Mutating a nanobody against an Opitutaceae TIGR03067 domain-containing protein

The target is a TIGR03067 domain-containing protein from Opitutaceae: MAAESVNDFEGDWSVVGGRLGGASIPLPETTLSICADAYVVTSETGRDTGKLVWGDADGPLTVDLIGTTGAHAGNTIKAIARVRGDVMQLCYTVDGSARPDGFDVASGTPVVTVRYRRVRANA

The starting nanobody binder, numbered sequentially rather than by an antibody scheme: QVQLQESGGGLVQAGGSLRLSCKASGIILRRAVNTWYRQAPGKERELVALIDIRGGTDTVDSVKGRFTISRDNVQNTVYLEMNNLKPEDTAVYYCNALFTRHGTSYWGQGTQVTVSS

Computed backbone of the complex, before any changes:
């Protein structure tokens, strides 16, 4: 079993950290909810919704986040994603237009990595 | 209407100094990760310095100690102070504001910095 299943991404995820070009950056408190082919991002400042389009499982799992409501409406982020235990990583270029080659991001590159921790249903 | 406007580039002798500015309208810079990138001819765009939403800064090793990023939240402007400039710093410099909640970023048009030997 080498590849992630899209079912592993189901549920609620809380932001725990981020990096830009290899540097750690603080992120605002944010929850990402994934259900089937839809996502919801919720923070103190707003709520954004959209669709997920998953790619092939050969190599890093790809996903497009296609915004439908909120500040990201009408835009698409082309990303790669993985789940390891209760941590999800989402990785994309700063403008969202290209997928990174992998999760080991070289210093100085315009690549964002966001880490999430799964929110327990009965917590 | 979102706009980022860089200024302050130009031609300077090696060892000289420049201060770049990136003034924003339509967005609030302190709510974004603000970065300066540069791109030399034939090279990929590279991150130079960032200032995060809490005011923390980071710079890449090649410019550490020579370049300083700062932000004026009243003027809604990000600066890059460049000292002891070298010919290898020659590039177009771009500012970017990244809103990490939704992954949206905005770019300026760029300002040319040319360092002559």
């Amino acid at each position: 079993m080498a590849a992630e299943s899209v079912n592993d991404f189901e549920g609620d995820w809380s932001v725990v950290g981020g990096r830009l070009g290899g540097a750690s950056i603080p992120l605002p408190e944010t929850t990402l909810s994934i259900c089937a082919d839809a996502y919801v991002v919720t923070s103190e400042t707003g709520r954004d919704t959209g669709k997920l389009v998953w790619g092939d499982a050969d190599g890093p799992l790809t996903v497009d986040l296609i915004g439908t409501t909120g500040a990201h409406a009408g835009n698409t982020i082309k990303a790669i994603a993985r789940v390891r235990g209760d941590v999800m990583q989402l990785c994309y270029t700063v403008d969202g237009s290209a997928r990174p080659d992998g999760f080991d991001v070289a210093s100085g590159t315009p690549v964002v990595t966001v880490r999430y921790r799964r929110v327990r249903a009965n917590a | 209407q979102v706009q980022l406007q860089e200024s302050g580039g130009g031609l300077v002798q090696a060892g000289g100094s420049l201060r770049l500015s990136c003034k924003a309208s339509g967005i609030i810079l302190r709510r974004a990760v603000n970065t300066w990138y540069r791109q030399a001819p034939g090279k990929e765009r590279e991150l130079v310095a960032l200032i995060d939403i809490r005011g923390g800064t980071d710079t890449v090793d090649s410019v550490k100690g020579r370049f300083t990023i700062s932000r004026d939240n009243v003027q809604n402007t990000v600066y890059l102070e460049m000292n002891n400039l070298k010919p290898e710093d020659t590039a177009v410099y771009y500012c970017n504001a990244l809103f990490t909640r939704h992954g949206t970023s905005y770019w300026g048009q760029g300002t040319q910095v040319t360092v002559s030997s």

All structures and outcomes here are computed predictions, and none has been confirmed by experiment.

The starting nanobody is the first parent sequence, and its Leu50, in CDR2, rests against the target's Leu20 and Ile25. Is mutating leucine 50 to proline predicted to be deleterious to binding?

Result: Yes, severely, so the parent sequence stays. The variant cannot be placed on the target with confidence. Proline shortens the hydrophobic side chain and removes a backbone hydrogen bond donor, which may distort the strand.

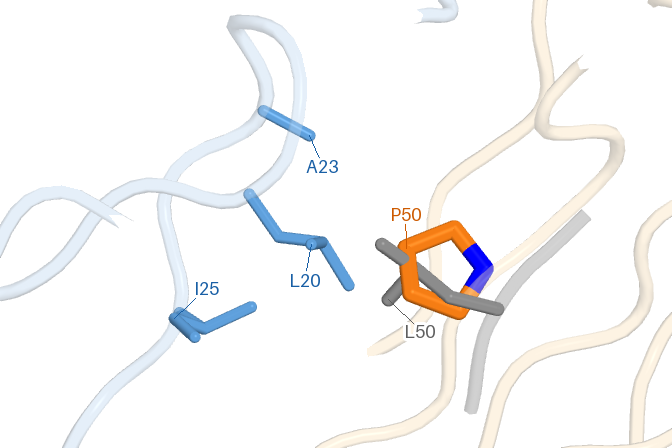
Leucine 50 to proline near the target's Leu20, Ala23 and Ile25, with the old side chain gray, the new one orange and target residues blue. Throughout, dashed lines are the polar contacts of just the one model drawn; the text goes by what most predictions agree on, which may be fewer bonds.

The binder's Thr100, in CDR3, lies against the target's Leu27. Up, down, or flat: predicted binding after threonine 100 to serine?

Result: Down, and the mutation is dropped. No reliable binding arrangement emerges. Serine keeps the hydroxyl but lacks the methyl group, which is probably what suits the target's leucine.

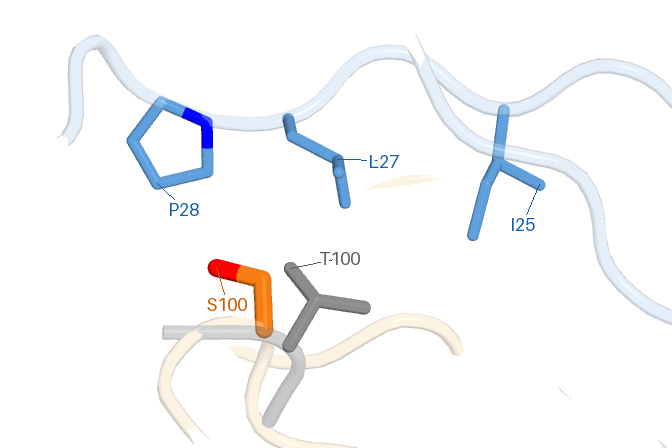
Threonine 100 to serine, with the target's Ile25, Leu27 and Pro28.

The binder's Thr35, in CDR1, just grazes the target's Leu20, while its Asp58, in CDR2, sits against the target's Ala23. How would modelled binding shift if the binder took on both threonine 35 to isoleucine and aspartate 58 to serine?

Result: It would likely weaken sharply, so neither is kept. The variant's placement is uncertain. The larger isoleucine might crowd its neighbors, or serine might offer too little surface, but the two effects cannot be separated.

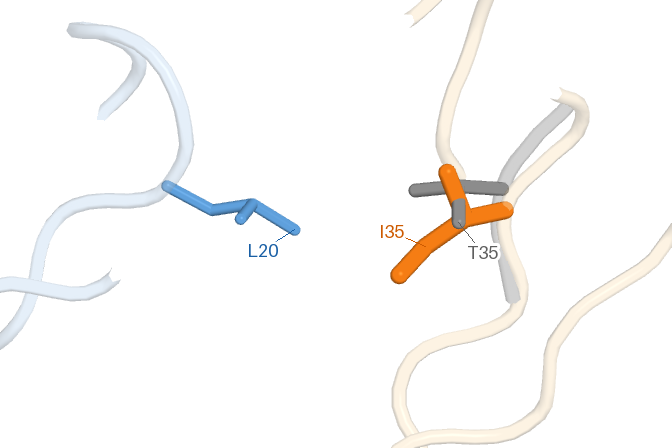
Threonine 35 to isoleucine, with the target's Leu20.

The binder's Phe99, in CDR3, makes no consistent contact with the target. I'm curious: is phenylalanine 99 to glycine predicted to hold the target more firmly than the parent sequence does?

Result: No, far less firmly, and Phe99 stays. No dependable model of the complex results. Direct contacts do not explain the loss; the ring may brace CDR3 from within, whereas glycine would let the loop flex.

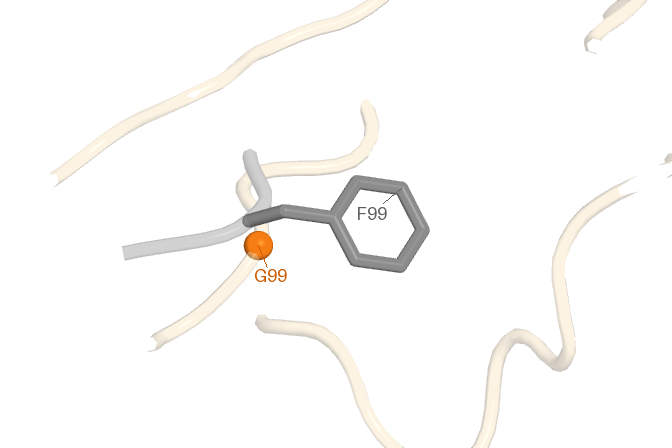
Phenylalanine 99 to glycine, with no target residue close enough to draw.

Back in CDR2, the binder's Leu50 touches the target's Leu20 and Ile25. How does leucine 50 to tryptophan change predicted affinity?

Result: It probably lowers it, so leucine remains. Trp50 keeps the target's Ile25 but trades Leu20 for Ala23. The binder's Val33, Asp58 and Arg101 also lose touch with the target's Ile25, Ala23 and Ser43, respectively. The large ring seems to fit poorly and displace its neighbors.

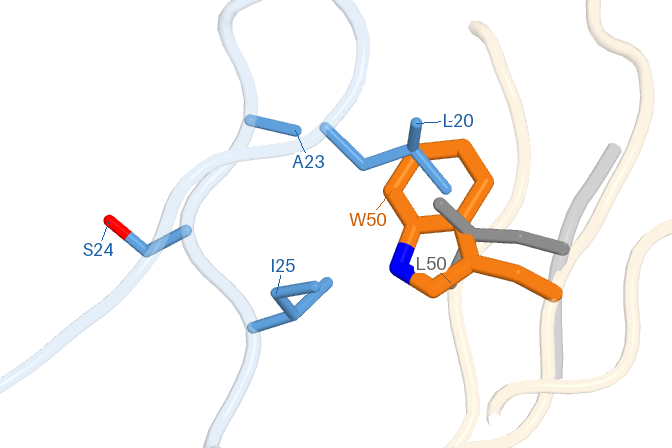
Leucine 50 to tryptophan, with the target's Leu20, Ala23, Ser24 and Ile25.

The binder's Arg101, in CDR3, lies along the target's Val41, Ser43 and Gly46 and forms a salt bridge with its Asp48. How does the arginine 101 to phenylalanine variant fare against the parent sequence?

Result: It is predicted to fare much worse and is discarded. Its position on the target is unresolved. A rigid, nonpolar ring may be ill suited to this partly polar surface.

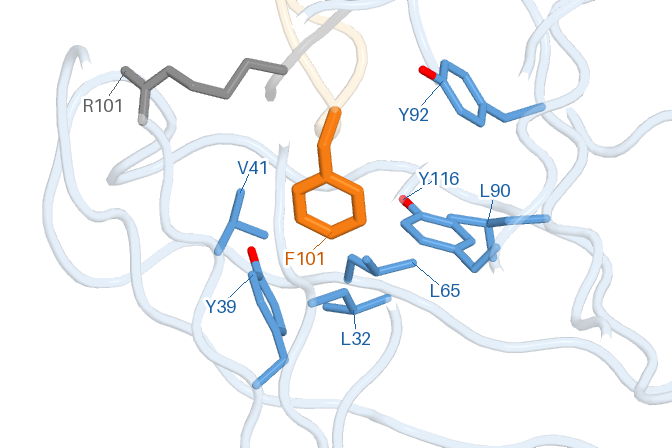
Arginine 101 to phenylalanine, laid onto the earlier design's pose, with target residues including Tyr39, Val41, Leu90 and Tyr92.

The binder's Asp58 meets the target's Ala23, and its Thr104, in CDR3, hydrogen bonds to the target's His72. Is combining aspartate 58 to glycine with threonine 104 to asparagine expected to be deleterious?

Result: Yes, strongly, and both are dropped. The prediction settles on no trustworthy arrangement. Glycine removes a side chain and asparagine changes the hydrogen bonding geometry, so either or both could be responsible.

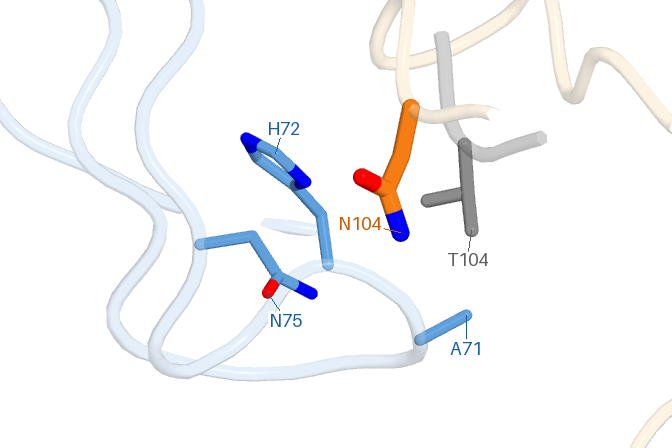
Threonine 104 to asparagine, with the target's Ala71, His72 and Asn75.

The binder's Gly103, in CDR3, only brushes the target's Ile77, Tyr92 and Val94. Up, down, or flat: computed binding after glycine 103 to serine?

Result: Down, so glycine stays. Ser103 does contact the target's Ile77 and Tyr92, and hydrogen bonds to the latter. However, the binder's Thr104 loses its hydrogen bond to the target's His72, and its Ser105 no longer nestles against the target's Val94. The added side chain seems to gain locally while unseating the adjoining loop.

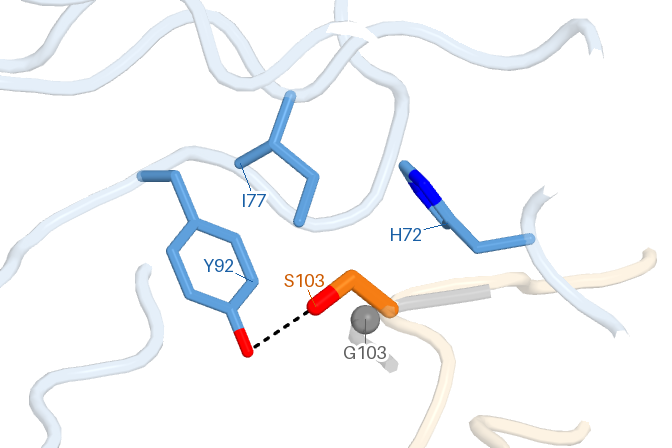
Glycine 103 to serine, with the target's His72, Ile77 and Tyr92.

The binder's Ile53, in CDR2, leans on the target's Pro26. How would predicted binding shift with isoleucine 53 to aspartate?

Result: It would likely weaken, and the variant is set aside. Asp53 hardly reaches the target's Pro26, and the binder's Ser105 loses its side-on contact with the target's Val94. A short, charged side chain is probably a poor partner for a nonpolar proline ring.

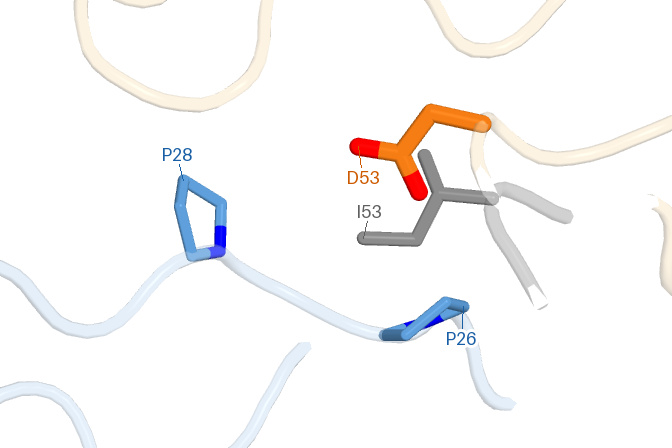
Isoleucine 53 to aspartate, with the target's Pro26 and Pro28.

The binder's His102, in CDR3, fits against the target's Asp48, Ala71 and His72. Would histidine 102 to arginine leave the target more firmly bound in the model than the parent sequence does?

Result: No, much less firmly, so histidine is retained. The variant finds no convincing seat on the target. Although arginine could in principle pair with the target's Asp48, it may be too long for this spot.

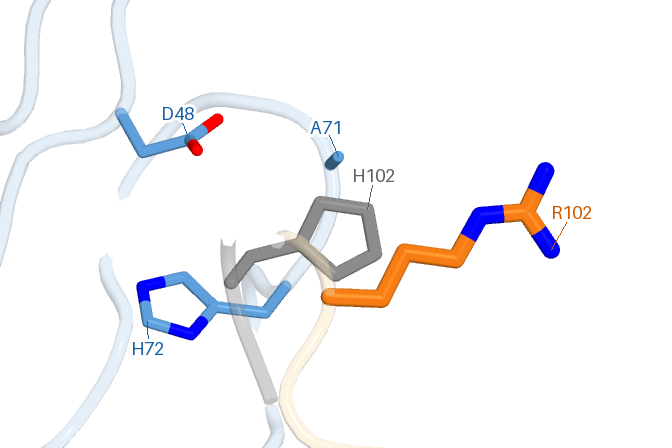
Histidine 102 to arginine, with the target's Asp48, Ala71 and His72.

The binder's Arg101 still touches the target's Val41, Ser43 and Gly46 and pairs with its Asp48. How does arginine 101 to glutamate change predicted affinity?

Result: It probably raises it greatly, and this variant becomes the parent sequence. Glu101 keeps contact with the target's Ser43 but gives up the salt bridge, while the binder's Asp52 gains the target's Ile25. These contacts do not explain so large a gain. Perhaps a smaller polar side chain lets the loop settle better than arginine or phenylalanine does.

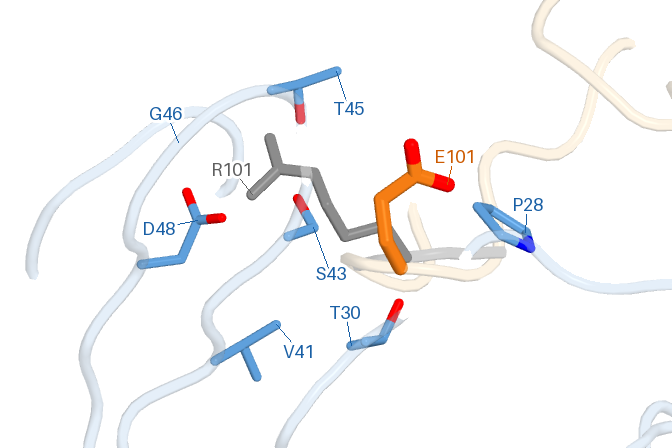
Arginine 101 to glutamate, with target residues including Pro28, Val41, Ser43 and Asp48.

The binder's Val33, in CDR1, rests on the target's Ile25. Briefly, how does the valine 33 to threonine variant fare against the new parent sequence?

Result: It is predicted to fare better and is carried forward. Thr33, similar in shape to valine, still touches the target's Ile25. The binder's His102 gains hydrogen bonds to the target's Thr45 and Asp48 while leaving its His72. The benefit may therefore be indirect, through a shift in CDR3.

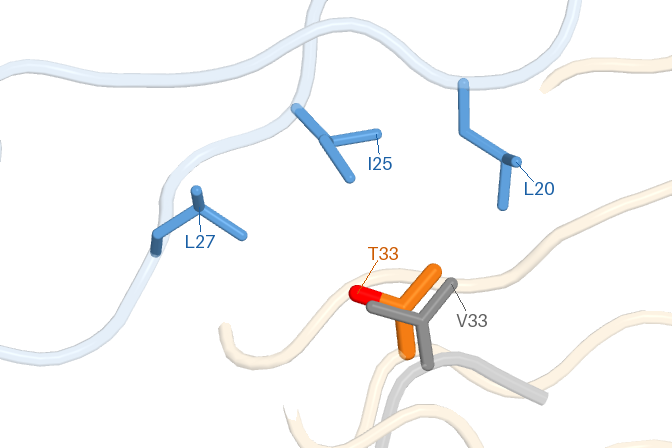
Valine 33 to threonine, with the target's Leu20, Ile25 and Leu27.

The binder's Asp58 contacts the target's Ala23, while its Thr104 now only skims the target's Ala71, His72 and Asn75. Is combining aspartate 58 to threonine with threonine 104 to leucine predicted to be deleterious?

Result: No; it is advantageous, and both join the parent sequence. Thr58 keeps the target's Ala23, and Leu104 settles against its Ala71 and His72. The binder's Ser105 and Trp107 also gain contact with the target's Val94 and Pro110, respectively. More nonpolar surface plausibly helps at both sites, though neither mutation can claim the credit alone.

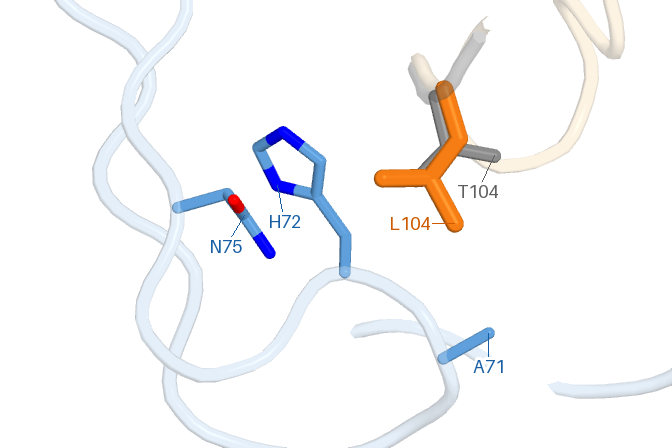
Threonine 104 to leucine, with the target's Ala71, His72 and Asn75.

The binder's Ile53 now spans the target's Pro26, Leu27 and Pro28. Up, down, or flat: modelled binding after isoleucine 53 to phenylalanine?

Result: About flat, so the parent sequence is unchanged. Phe53 covers the same residues. The binder's Arg31 gains a salt bridge with the target's Glu44, while its Glu101 loses the target's Pro28. Together with the aspartate variant, this suggests that hydrophobic character matters here more than exact shape.

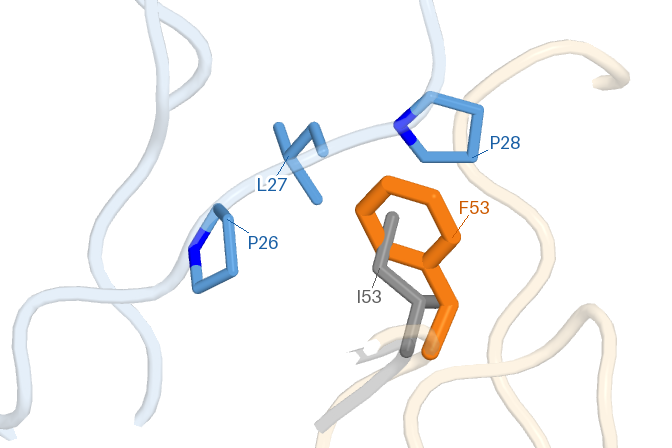
Isoleucine 53 to phenylalanine, with the target's Pro26, Leu27 and Pro28.

The binder's Leu104 lies against the target's Ala71 and His72. How would predicted binding shift with leucine 104 to glycine?

Result: It would likely weaken, so leucine stays. Gly104 makes only glancing contact with the target's Ile77 and Val94. The binder's His102 gains a backbone hydrogen bond to the target's His72 but no longer presses on its Thr45, and the binder's Leu98 and Glu101 lose the target's Val94 and Pro28, respectively. Leucine's bulk appears to help seat the whole loop.

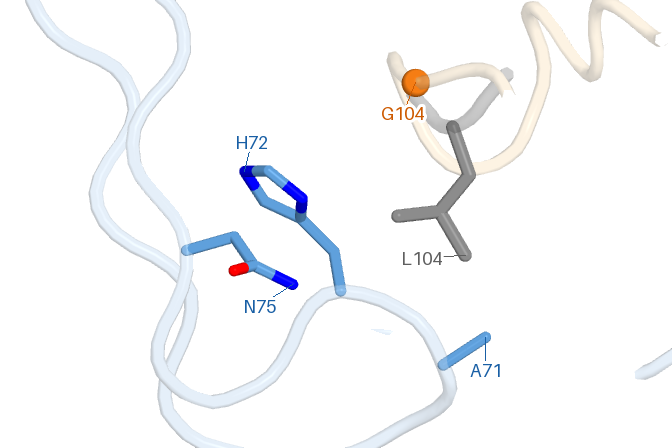
Leucine 104 to glycine, with the target's Ala71, His72 and Asn75.

The binder's His102 now hydrogen bonds to the target's Thr45 and Asp48 and nestles against its Thr45 and Ala71. I wonder: is histidine 102 to serine expected to grip the target more firmly than the parent sequence does?

Result: No, less firmly, and it is not adopted. Ser102 offers only a backbone hydrogen bond to the target's His72, which the binder's Gly103 loses. The binder's Leu98 and Glu101 again part from the target's Val94 and Pro28. With serine apparently too short and arginine too long, histidine seems well matched.

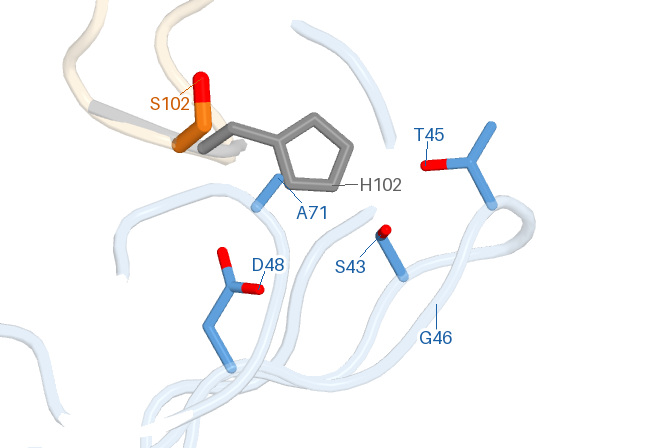
Histidine 102 to serine, with target residues including Thr45, Asp48 and Ala71.

The binder's Leu50 continues to touch the target's Leu20 and Ile25. How does leucine 50 to isoleucine change computed affinity?

Result: It probably leaves it about unchanged, and leucine is kept. Ile50 reaches the same partners, although the binder's Thr33 and Asp52 lose the target's Ile25, and its Thr58 loses the target's Ala23. Unlike proline or tryptophan, an aliphatic side chain of leucine's size seems to be accommodated.

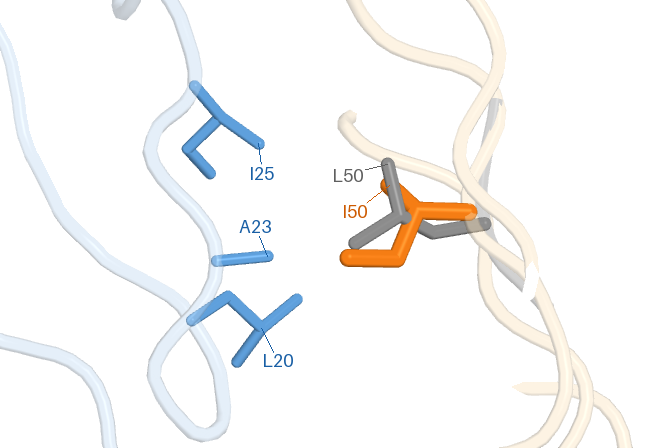
Leucine 50 to isoleucine, with the target's Leu20, Ala23 and Ile25.

The best design overall carries valine 33 to threonine, aspartate 58 to threonine, arginine 101 to glutamate and threonine 104 to leucine. Its interface is modelled with confidence, and it is predicted to bind far better than the starting nanobody: QVQLQESGGGLVQAGGSLRLSCKASGIILRRATNTWYRQAPGKERELVALIDIRGGTTTVDSVKGRFTISRDNVQNTVYLEMNNLKPEDTAVYYCNALFTEHGLSYWGQGTQVTVSS

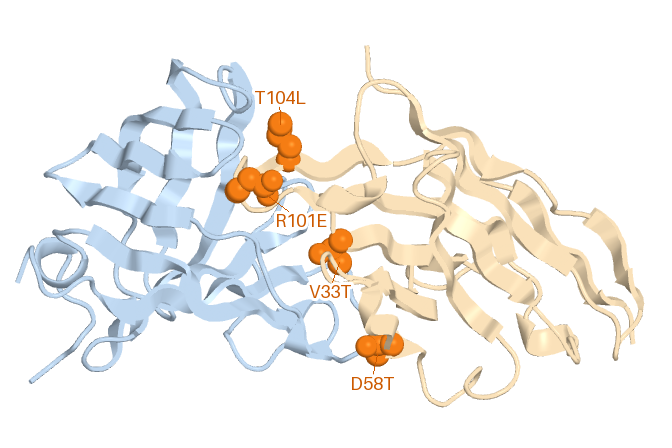
The final complex, with the target pale blue, the binder pale orange and side chains that differ from the start as orange spheres.

What does this target want from a binder? Along the target's largely nonpolar stretch from Leu20 to Pro28, the predictions favor leucine or isoleucine at binder position 50, a hydrophobic residue at 53, and threonine at 33 and 100. In CDR3 they favor glutamate at 101 beside the target's Ser43, histidine at 102 to bond with its Thr45 and Asp48, glycine at 103, and leucine at 104 against its Ala71 and His72. Threonine at 58 is favored only as tested alongside that leucine.

The binder's Tyr37, Leu47, Leu98, Ser105 and Trp107 complete the modelled interface around the target's Val94, Gly108 and Pro110, though none was varied. The predictions argue against proline or tryptophan at binder position 50, aspartate at 53, arginine or phenylalanine at 101, arginine at 102 and serine at 103. They also disfavor trimming the side chains at 100, 102 and 104, or removing Phe99, which seems to matter without steadily touching the target.